The binder, an antibody Fv, covers a patch of helices and adjoining loops on a glutaredoxin from Ascomycota, where nonpolar side chains lie among charged ones. Every structure and effect described here is computed, and none rests on a binding measurement.

Target: MTMLPICLLSTEVKAAIDKAVASAPVVLFMKGTPETPQCGFSRASIQILGLQGVDPKKFTAFNVLEDPELRQGIKEYSDWPTIPQLYVEKEFIGGCDILMSMHQNGELAKLLAEKGVLVTGEPETEK

Starting design: VH: QVQLVQSGAEVKKPGSSVKVSCKASGGIFRKALIGWVRQAPGQGLEWMGVILPLLGATDYPQRFQGRVTITADESTATAYMELRSLRSDDTAVYYCARRLRRGGRHTGFGYWGQGTLVTVSS VL: DIQMTQSPSSLSASVGDRVTITCRASDMILRNLNWYQHKPGEAPKLLIYSASNLHTGVPSRFSGSGSGTDFTLTINNLQPEDFATYYCQQSELDEISFGGGTKVEIK

Backbone model:
Amino acid sequence: MTMLPICLLSTEVKAAIDKAVASAPVVLFMKGTPETPQCGFSRASIQILGLQGVDPKKFTAFNVLEDPELRQGIKEYSDWPTIPQLYVEKEFIGGCDILMSMHQNGELAKLLAEKGVLVTGEPETEK
Amino acid sequence: QVQLVQSGAEVKKPGSSVKVSCKASGGIFRKALIGWVRQAPGQGLEWMGVILPLLGATDYPQRFQGRVTITADESTATAYMELRSLRSDDTAVYYCARRLRRGGRHTGFGYWGQGTLVTVSS
Amino acid sequence: DIQMTQSPSSLSASVGDRVTITCRASDMILRNLNWYQHKPGEAPKLLIYSASNLHTGVPSRFSGSGSGTDFTLTINNLQPEDFATYYCQQSELDEISFGGGTKVEIK
Repeated sequence: MTMLPICLLSTEVKAAIDKAVASAPVVLFMKGTPETPQCGFSRASIQILGLQGVDPKKFTAFNVLEDPELRQGIKEYSDWPTIPQLYVEKEFIGGCDILMSMHQNGELAKLLAEKGVLVTGEPETEK
Repeated sequence: QVQLVQSGAEVKKPGSSVKVSCKASGGIFRKALIGWVRQAPGQGLEWMGVILPLLGATDYPQRFQGRVTITADESTATAYMELRSLRSDDTAVYYCARRLRRGGRHTGFGYWGQGTLVTVSS
Repeated sequence: DIQMTQSPSSLSASVGDRVTITCRASDMILRNLNWYQHKPGEAPKLLIYSASNLHTGVPSRFSGSGSGTDFTLTINNLQPEDFATYYCQQSELDEISFGGGTKVEIK
């Protein structure tokens, strides 16, 4: 096997992404911000996380439109060519259509509960 | 087998709108990614937008933003593309397409409608 | 937007020939590249997805290769039904784009 044909990601960019995915238990790389999503699939992903009740203190989003190196680097990092991308405890979970599927079949709720990232004790005040 | 059947040809005047339907049979509609593509005479394929019906998530190329609306009706398994403020250069064959649902990473659009000719003439 | 540049824009070939069509992305797309065949009066048909995966029912004389920005569609042993226009396509969902097409004509 040749070492170069599969490694396009710089060491510095990889280290920055390692740090980013470790910055919170739930990390979303998206187009725009949670307050101002810049594409419909990023918006849908934020909406799903909100419906699931993800604890805001355990969540961080990164806007790839502000950083072209991040946008390209995160695709190589996950070997997933589209945005958004969800990570839970450093593990790549998927993009928007995977999140929507897991939301519908209950697998996302199960995963997030098992990881302890949901808001607890206040179900009627959360949306 | 998944089939996509589109509405029939239409003749329109400039300034009007057109709404083309795409009825899916077979497969699970609400989890499908549905896209719209057109081809004007003598031109290549041009992407117009996509919808993921489950949450109504849509995106459009900038050049169509504000003129195109893509919707889906899960109860009838039908997607729609509406193009407003028609111009003569909107004359084209319009196709709907569905992404392969469970292929490998980022599969292509494996199912296509038969096409709908929209003619815009003054 | 990611622009896809196909070459050649047209070519002439005979039955039995081997033809090669190239596609270049203006930005890194990994292997997120599909190939379609389009004949007049018919809907496009998916040939290759994810750069090199043959779609169900597509003859094995079709193959795709490449990653990053440079991609190739190869047709071996060209058949009469293969005279068509071929398009590459990248599919980052809100930035989907097609190449300009390559028309393969009978010599």

Numbering is sequential along each chain, with no antibody numbering scheme, and binder residues are marked heavy or light. Each round mutates the reference, the best design so far, and is compared with it.

## Round 1: Heavy 57 and 58

In CDR-H2, heavy Ala57 grazes target Gly40 and Ala44, and heavy Thr58 grazes Gly40. What does heavy A57I + T58I do?

Prediction: The pair scores far above the starting design and becomes the reference. Heavy Ile57 packs against target Gly40, Phe41 and Ala44, while heavy Ile58 has no lasting contact. Small helix residues plausibly leave room for a larger nonpolar side chain, though neither mutation is tested alone.

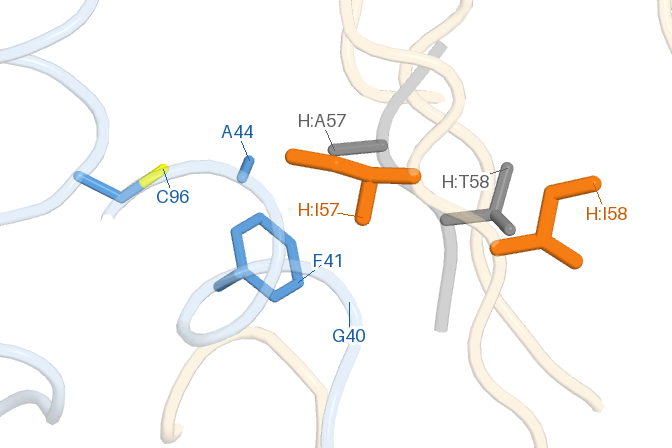
Heavy A57I + T58I near target Gly40, Phe41, Ala44 and Cys96, with old side chains gray, new ones orange and target residues blue. In every panel, a dashed line is a polar contact in that particular model; the discussion ignores those that don't recur across predictions.

## Round 2: Heavy 105 and light 30

Heavy Arg105 hydrogen-bonds to the backbone of target Asp79 and rests on Trp80. Light Leu30 lies against target Lys75, Glu76, Asp79, Trp80 and Pro81. How does heavy R105W + light L30N fare?

Prediction: It underperforms badly in silico, with no dependable binding pose. Losing the arginine's hydrogen bond or the leucine's nonpolar packing could each be responsible.

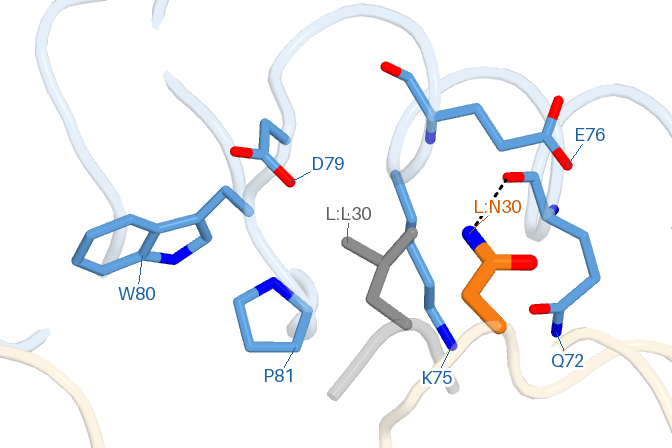
Light L30N beside target Gln72, Lys75, Glu76, Asp79, Trp80 and Pro81.

## Round 3: Heavy 59

Heavy Asp59 sits against target Cys39 and hydrogen-bonds to the backbone of Gly40. What follows from heavy D59L?

Prediction: This mutation is predicted to diminish binding sharply, and the complex cannot be modelled reliably. Leucine is close to aspartate in shape but cannot accept a hydrogen bond, which suggests that the polar group matters.

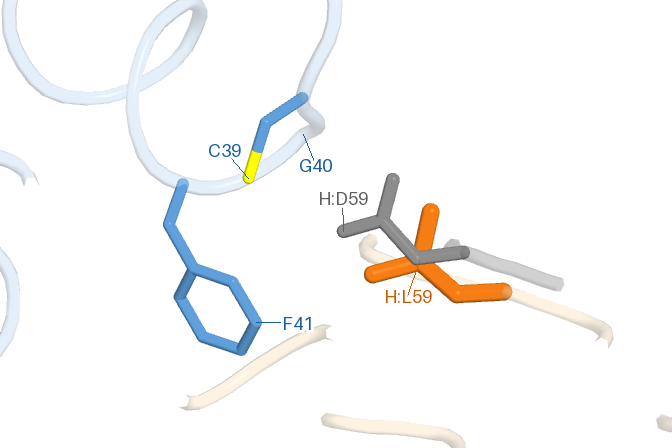
Heavy D59L beside target Cys39, Gly40 and Phe41.

## Round 4: Heavy 50 and 55

Heavy Val50 just reaches target Phe41, and heavy Leu55 contacts target Ala44 and Met100. What is the effect of heavy V50Y + L55Y?

Prediction: The calculation strongly disfavors the pair and yields no trustworthy pose. A ring at heavy 50 may crowd target Phe41, or a hydroxyl at heavy 55 may suit its nonpolar surroundings poorly.

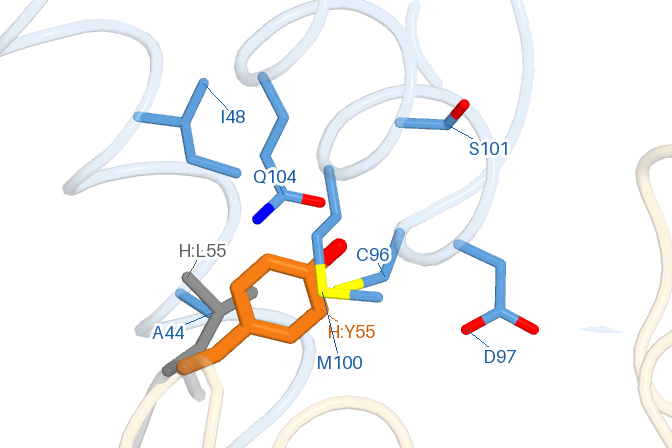
Heavy L55Y, laid onto the earlier design's pose, with target Ala44, Ile48 and Met100 among its neighbors.

## Round 5: Heavy 31 and 54, light 28 and 93

Heavy Lys31 brushes target Gln104, and heavy Leu54 leans on Met100. Light Met28 contacts target Glu76 and makes backbone hydrogen bonds with Gln72 and Lys75, while light Leu93 meets target Phe41 and Thr82. Where does heavy K31Q + L54T + light M28K + L93R land?

Prediction: It scores far below the reference, and its placement is uncertain. Nonpolar side chains turn polar or charged, and the new light-chain charges may be repelled by nearby target lysines. No single mutation can be blamed.

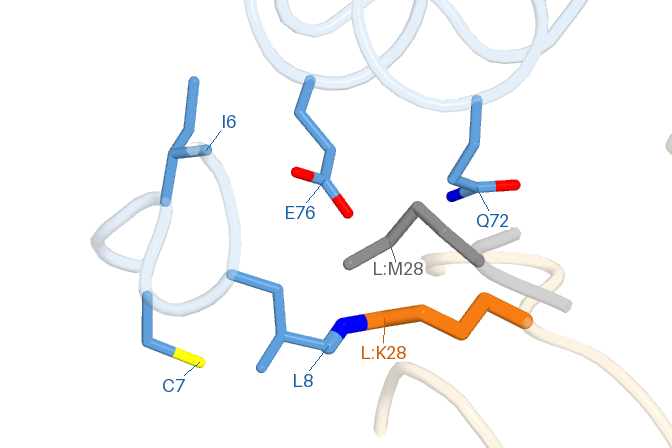
Light M28K near target Ile6, Cys7, Leu8, Gln72 and Glu76.

## Round 6: Light 91

Light Ser91, in CDR-L3, makes only glancing contact with target Thr82. What does light S91A do?

Prediction: The variant underperforms the reference in silico. Light Ala91 grazes Thr82 just as serine does, so the contacts offer no explanation.

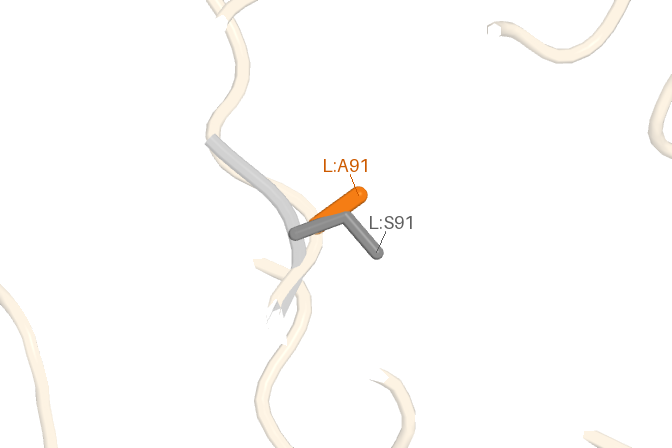
Light S91A, with no target residue close enough to be drawn.

## Round 7: Heavy 55

Heavy Leu55 bridges target Ala44 and Met100, on separate helices. How does heavy L55F compare?

Prediction: Phenylalanine is predicted to boost binding and joins the reference. It keeps both contacts and reaches target Ile48 and His103, while heavy Leu54 now meets Gln104 and heavy Ile57 meets Met100. The ring probably fills the space between the helices more fully. Aromatic bulk therefore fits here, leaving the hydroxyl or heavy V50Y as the likelier problem in round 4.

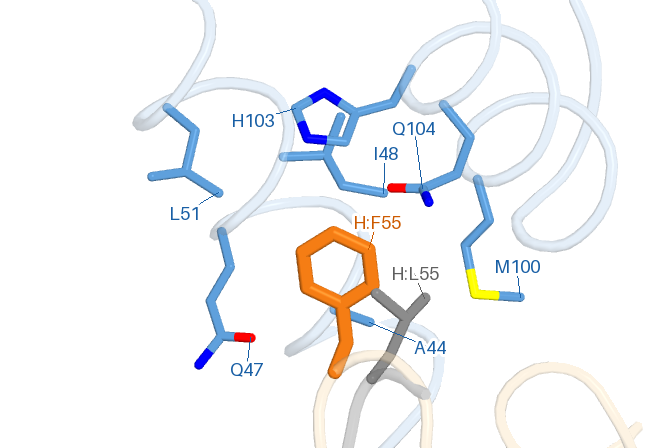
Heavy L55F among target Ala44, Gln47, Ile48, Leu51, Met100, His103 and Gln104.

## Round 8: Heavy 31, 54 and 59, light 27

Heavy Lys31 skims target Gln104, heavy Leu54 contacts Met100 and Gln104, and heavy Asp59 holds Cys39 and the Gly40 backbone. Light Asp27 skims target Gln72. What comes of heavy K31G + L54I + D59E + light D27F?

Prediction: The combination is heavily disfavored by the calculation. Heavy Glu59 keeps the hydrogen bond and adds target Phe41, and light Phe27 settles against target Arg71 and Gln72. However, heavy Gly31 loses touch, and heavy Ile54, Phe55 and Ile57 all give up contacts around target Met100 and His103. Looser packing there may outweigh the gains.

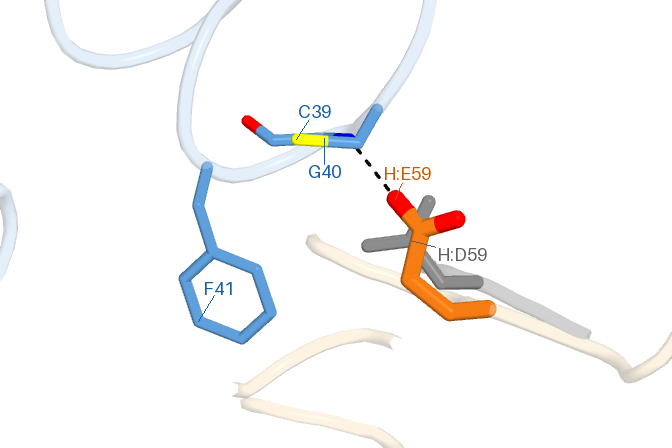
Heavy D59E beside target Cys39, Gly40 and Phe41.

## Round 9: Heavy 109

Heavy Phe109, in CDR-H3, has no lasting contact with the target. What happens with heavy F109Y?

Prediction: It scores about level with the reference, which is kept. Heavy Tyr109 also stays off the target. Elsewhere, small shifts seem to cancel: for example, target Asp97 trades a salt bridge with heavy Arg99 for a backbone hydrogen bond with heavy His106.

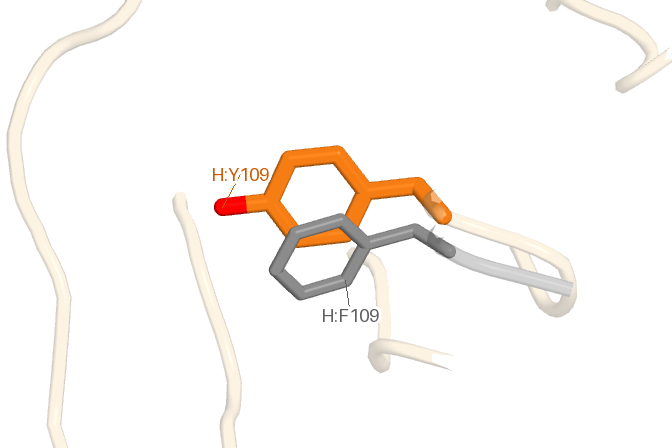
Heavy F109Y, with no target residue near enough to be drawn.

## Round 10: Heavy 31

Heavy Lys31, in CDR-H1, only brushes target Gln104. How does heavy K31L fare?

Prediction: Modelled binding is greatly diminished. Heavy Leu31 makes no stable contact, the binder shifts, and light Met28 loses its backbone hydrogen bond with target Lys75. The lysine's faint contact hardly explains this. Its charge may matter, since the glutamine and glycine variants also lack it, although those carry other mutations.

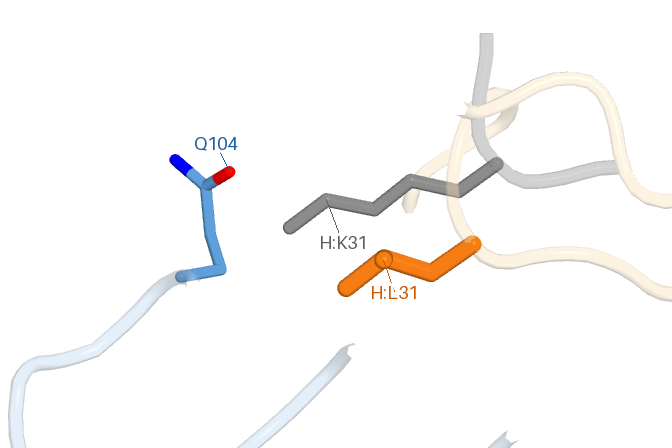
Heavy K31L near target Gln104.

## Round 11: Heavy 57

Heavy Ile57 nestles against target Gly40, Phe41, Ala44 and Met100. What does heavy I57L do?

Prediction: The isomer scores far below the reference. Heavy Leu57 retains Gly40 and Phe41 but loses Ala44 and Met100, and the bond between light Met28 and target Lys75 disappears. Shape appears decisive: isoleucine branches nearer the backbone, and seems to fill a space that leucine fits poorly and alanine leaves open.

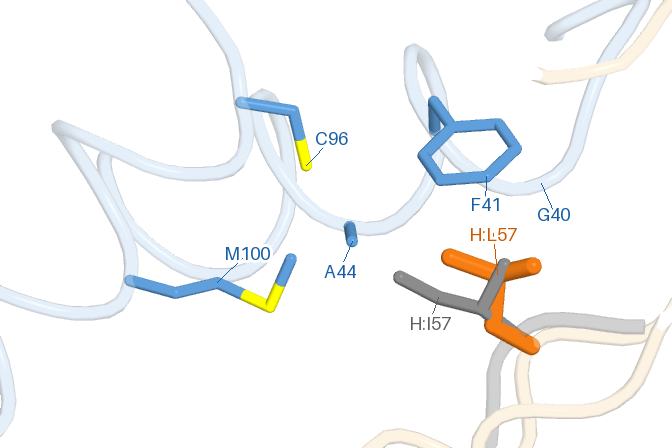
Heavy I57L among target Gly40, Phe41, Ala44, Cys96 and Met100.

## Round 12: Heavy 105, light 30, 32 and 92

Heavy Arg105 now has no persistent target contact. Light Leu30 covers target Lys75, Glu76 and Asp79 through Pro81, light Asn32 touches Pro81, and light Glu92 forms salt bridges with target Lys31, Arg71 and Lys75. What is the result of heavy R105N + light L30M + N32F + E92S?

Prediction: The variant underperforms by a wide margin in silico, and no credible pose emerges. Removing an acid from a cluster of positive charges is a plausible cause, but disturbed packing around target Pro81 could also contribute.

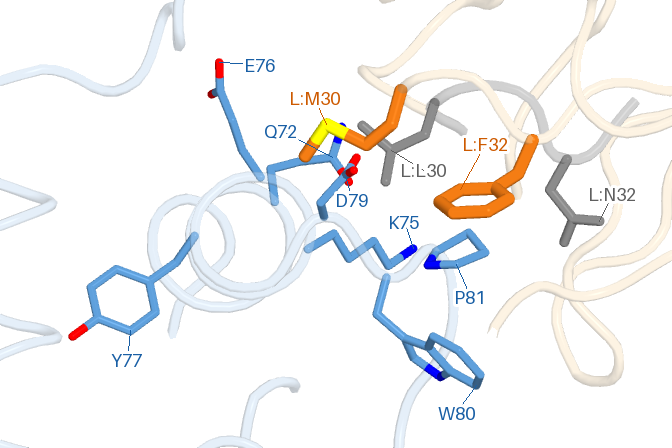
Light L30M + N32F near target Lys75, Glu76, Asp79, Trp80 and Pro81, among others.

## Round 13: Heavy 59 and light 95

Heavy Asp59 contacts target Cys39 and the Gly40 backbone, while light Glu95 pairs with target Lys31 and Arg71. How does heavy D59G + light E95Y compare?

Prediction: The calculation strongly disfavors it and leaves the pose unresolved. Both mutations remove a carboxylate that has a polar partner on the target, and either loss might be enough.

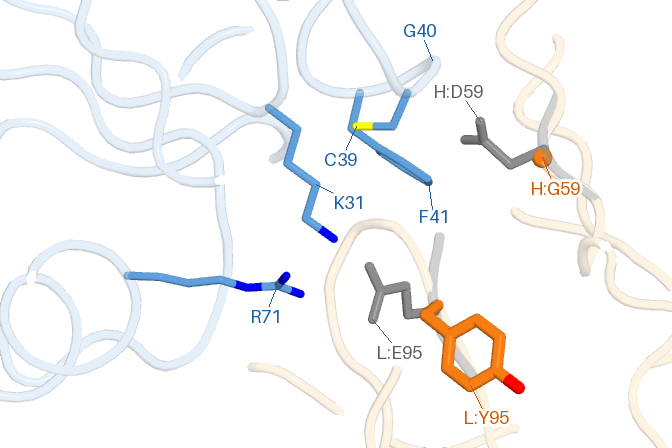
Light E95Y + heavy D59G, laid onto the earlier design's pose, with target Lys31, Cys39, Gly40, Phe41 and Arg71.

## Round 14: Heavy 50 and 59

Heavy Val50 grazes target Phe41, and heavy Asp59 lies by Cys39, bonded to the Gly40 backbone. What does heavy V50E + D59I do?

Prediction: A steep drop in binding is predicted, without a reliable model of the complex. Isoleucine cannot make the hydrogen bond, and glutamate may bury a charge beside target Phe41. Their separate costs are unknown.

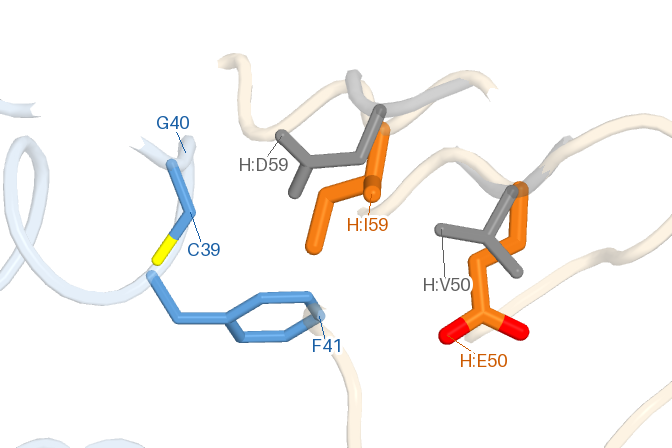
Heavy D59I + V50E, laid onto the earlier design's pose, with target Cys39, Gly40 and Phe41.

## Round 15: Heavy 33, 52, 56 and 106

Heavy Leu33 rests on target Phe41, and heavy Leu52 on Met100. Heavy Gly56 makes no regular contact, and heavy His106 just reaches target Asp97. Where does heavy L33A + L52V + G56D + H106F land?

Prediction: It outperforms the reference in silico and replaces it. Heavy Ala33 leaves target Phe41, which heavy Val52 now contacts. Heavy Asp56 makes a backbone hydrogen bond with target Arg43, and heavy Phe106 makes one with Asp97 while packing on Asp97 and Met100. Heavy Arg101 gains a hydrogen bond to target Ser101, though heavy Arg99 loses its salt bridge and light Met28 its backbone bonds. The smaller side chains may make room for the new ring, but the gain belongs to the whole set.

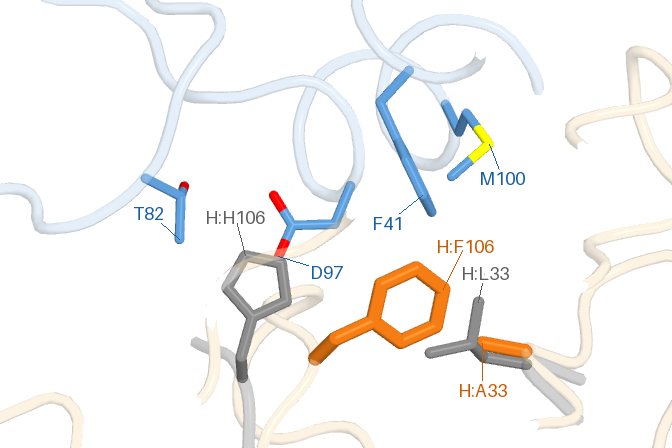
Heavy H106F + L33A with target Phe41, Thr82, Asp97 and Met100.

## What this target wants

The best design comes from round 15 and carries heavy L33A + L52V + L55F + G56D + A57I + T58I + H106F, with the light chain unchanged. It scores far above the start, and its interface is predicted with confidence.

Final design: VH: QVQLVQSGAEVKKPGSSVKVSCKASGGIFRKAAIGWVRQAPGQGLEWMGVIVPLFDIIDYPQRFQGRVTITADESTATAYMELRSLRSDDTAVYYCARRLRRGGRFTGFGYWGQGTLVTVSS VL: DIQMTQSPSSLSASVGDRVTITCRASDMILRNLNWYQHKPGEAPKLLIYSASNLHTGVPSRFSGSGSGTDFTLTINNLQPEDFATYYCQQSELDEISFGGGTKVEIK

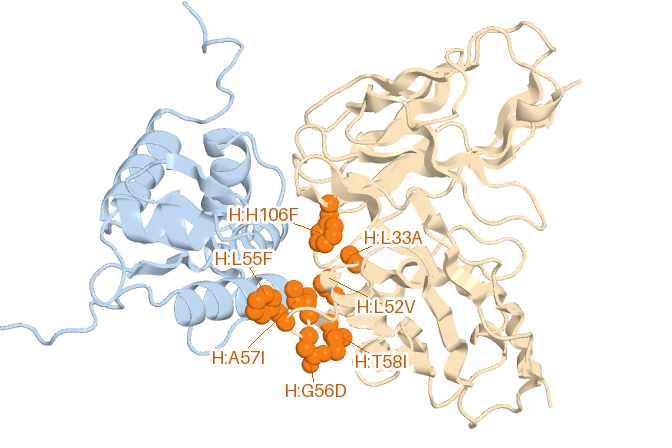
The final complex, target pale blue and binder pale orange, with side chains that differ from the start as orange spheres.

The predictions favor well-fitted nonpolar side chains on the helical surface around target Phe41, Ala44, Ile48 and Met100. Phenylalanine at heavy 55 and isoleucine at heavy 57 have the clearest support. Heavy Val50, Val52, Leu54 and Phe106 and light Leu93 complete this patch, though none is tested alone.

Around it, the predictions favor keeping aspartate at heavy 59 for the target Gly40 backbone, and lysine at heavy 31 near target Gln104. On less direct evidence, they also favor light Leu30 against target Trp80 and Pro81, and acids at light 92, 94 and 95 facing target Lys31 and its basic neighbors.

The calculations argue against leucine at heavy 31, 57 or 59 and alanine at light 91. Combinations that put bulk or charge at heavy 50, or strip acids from CDR-L3, are also disfavored.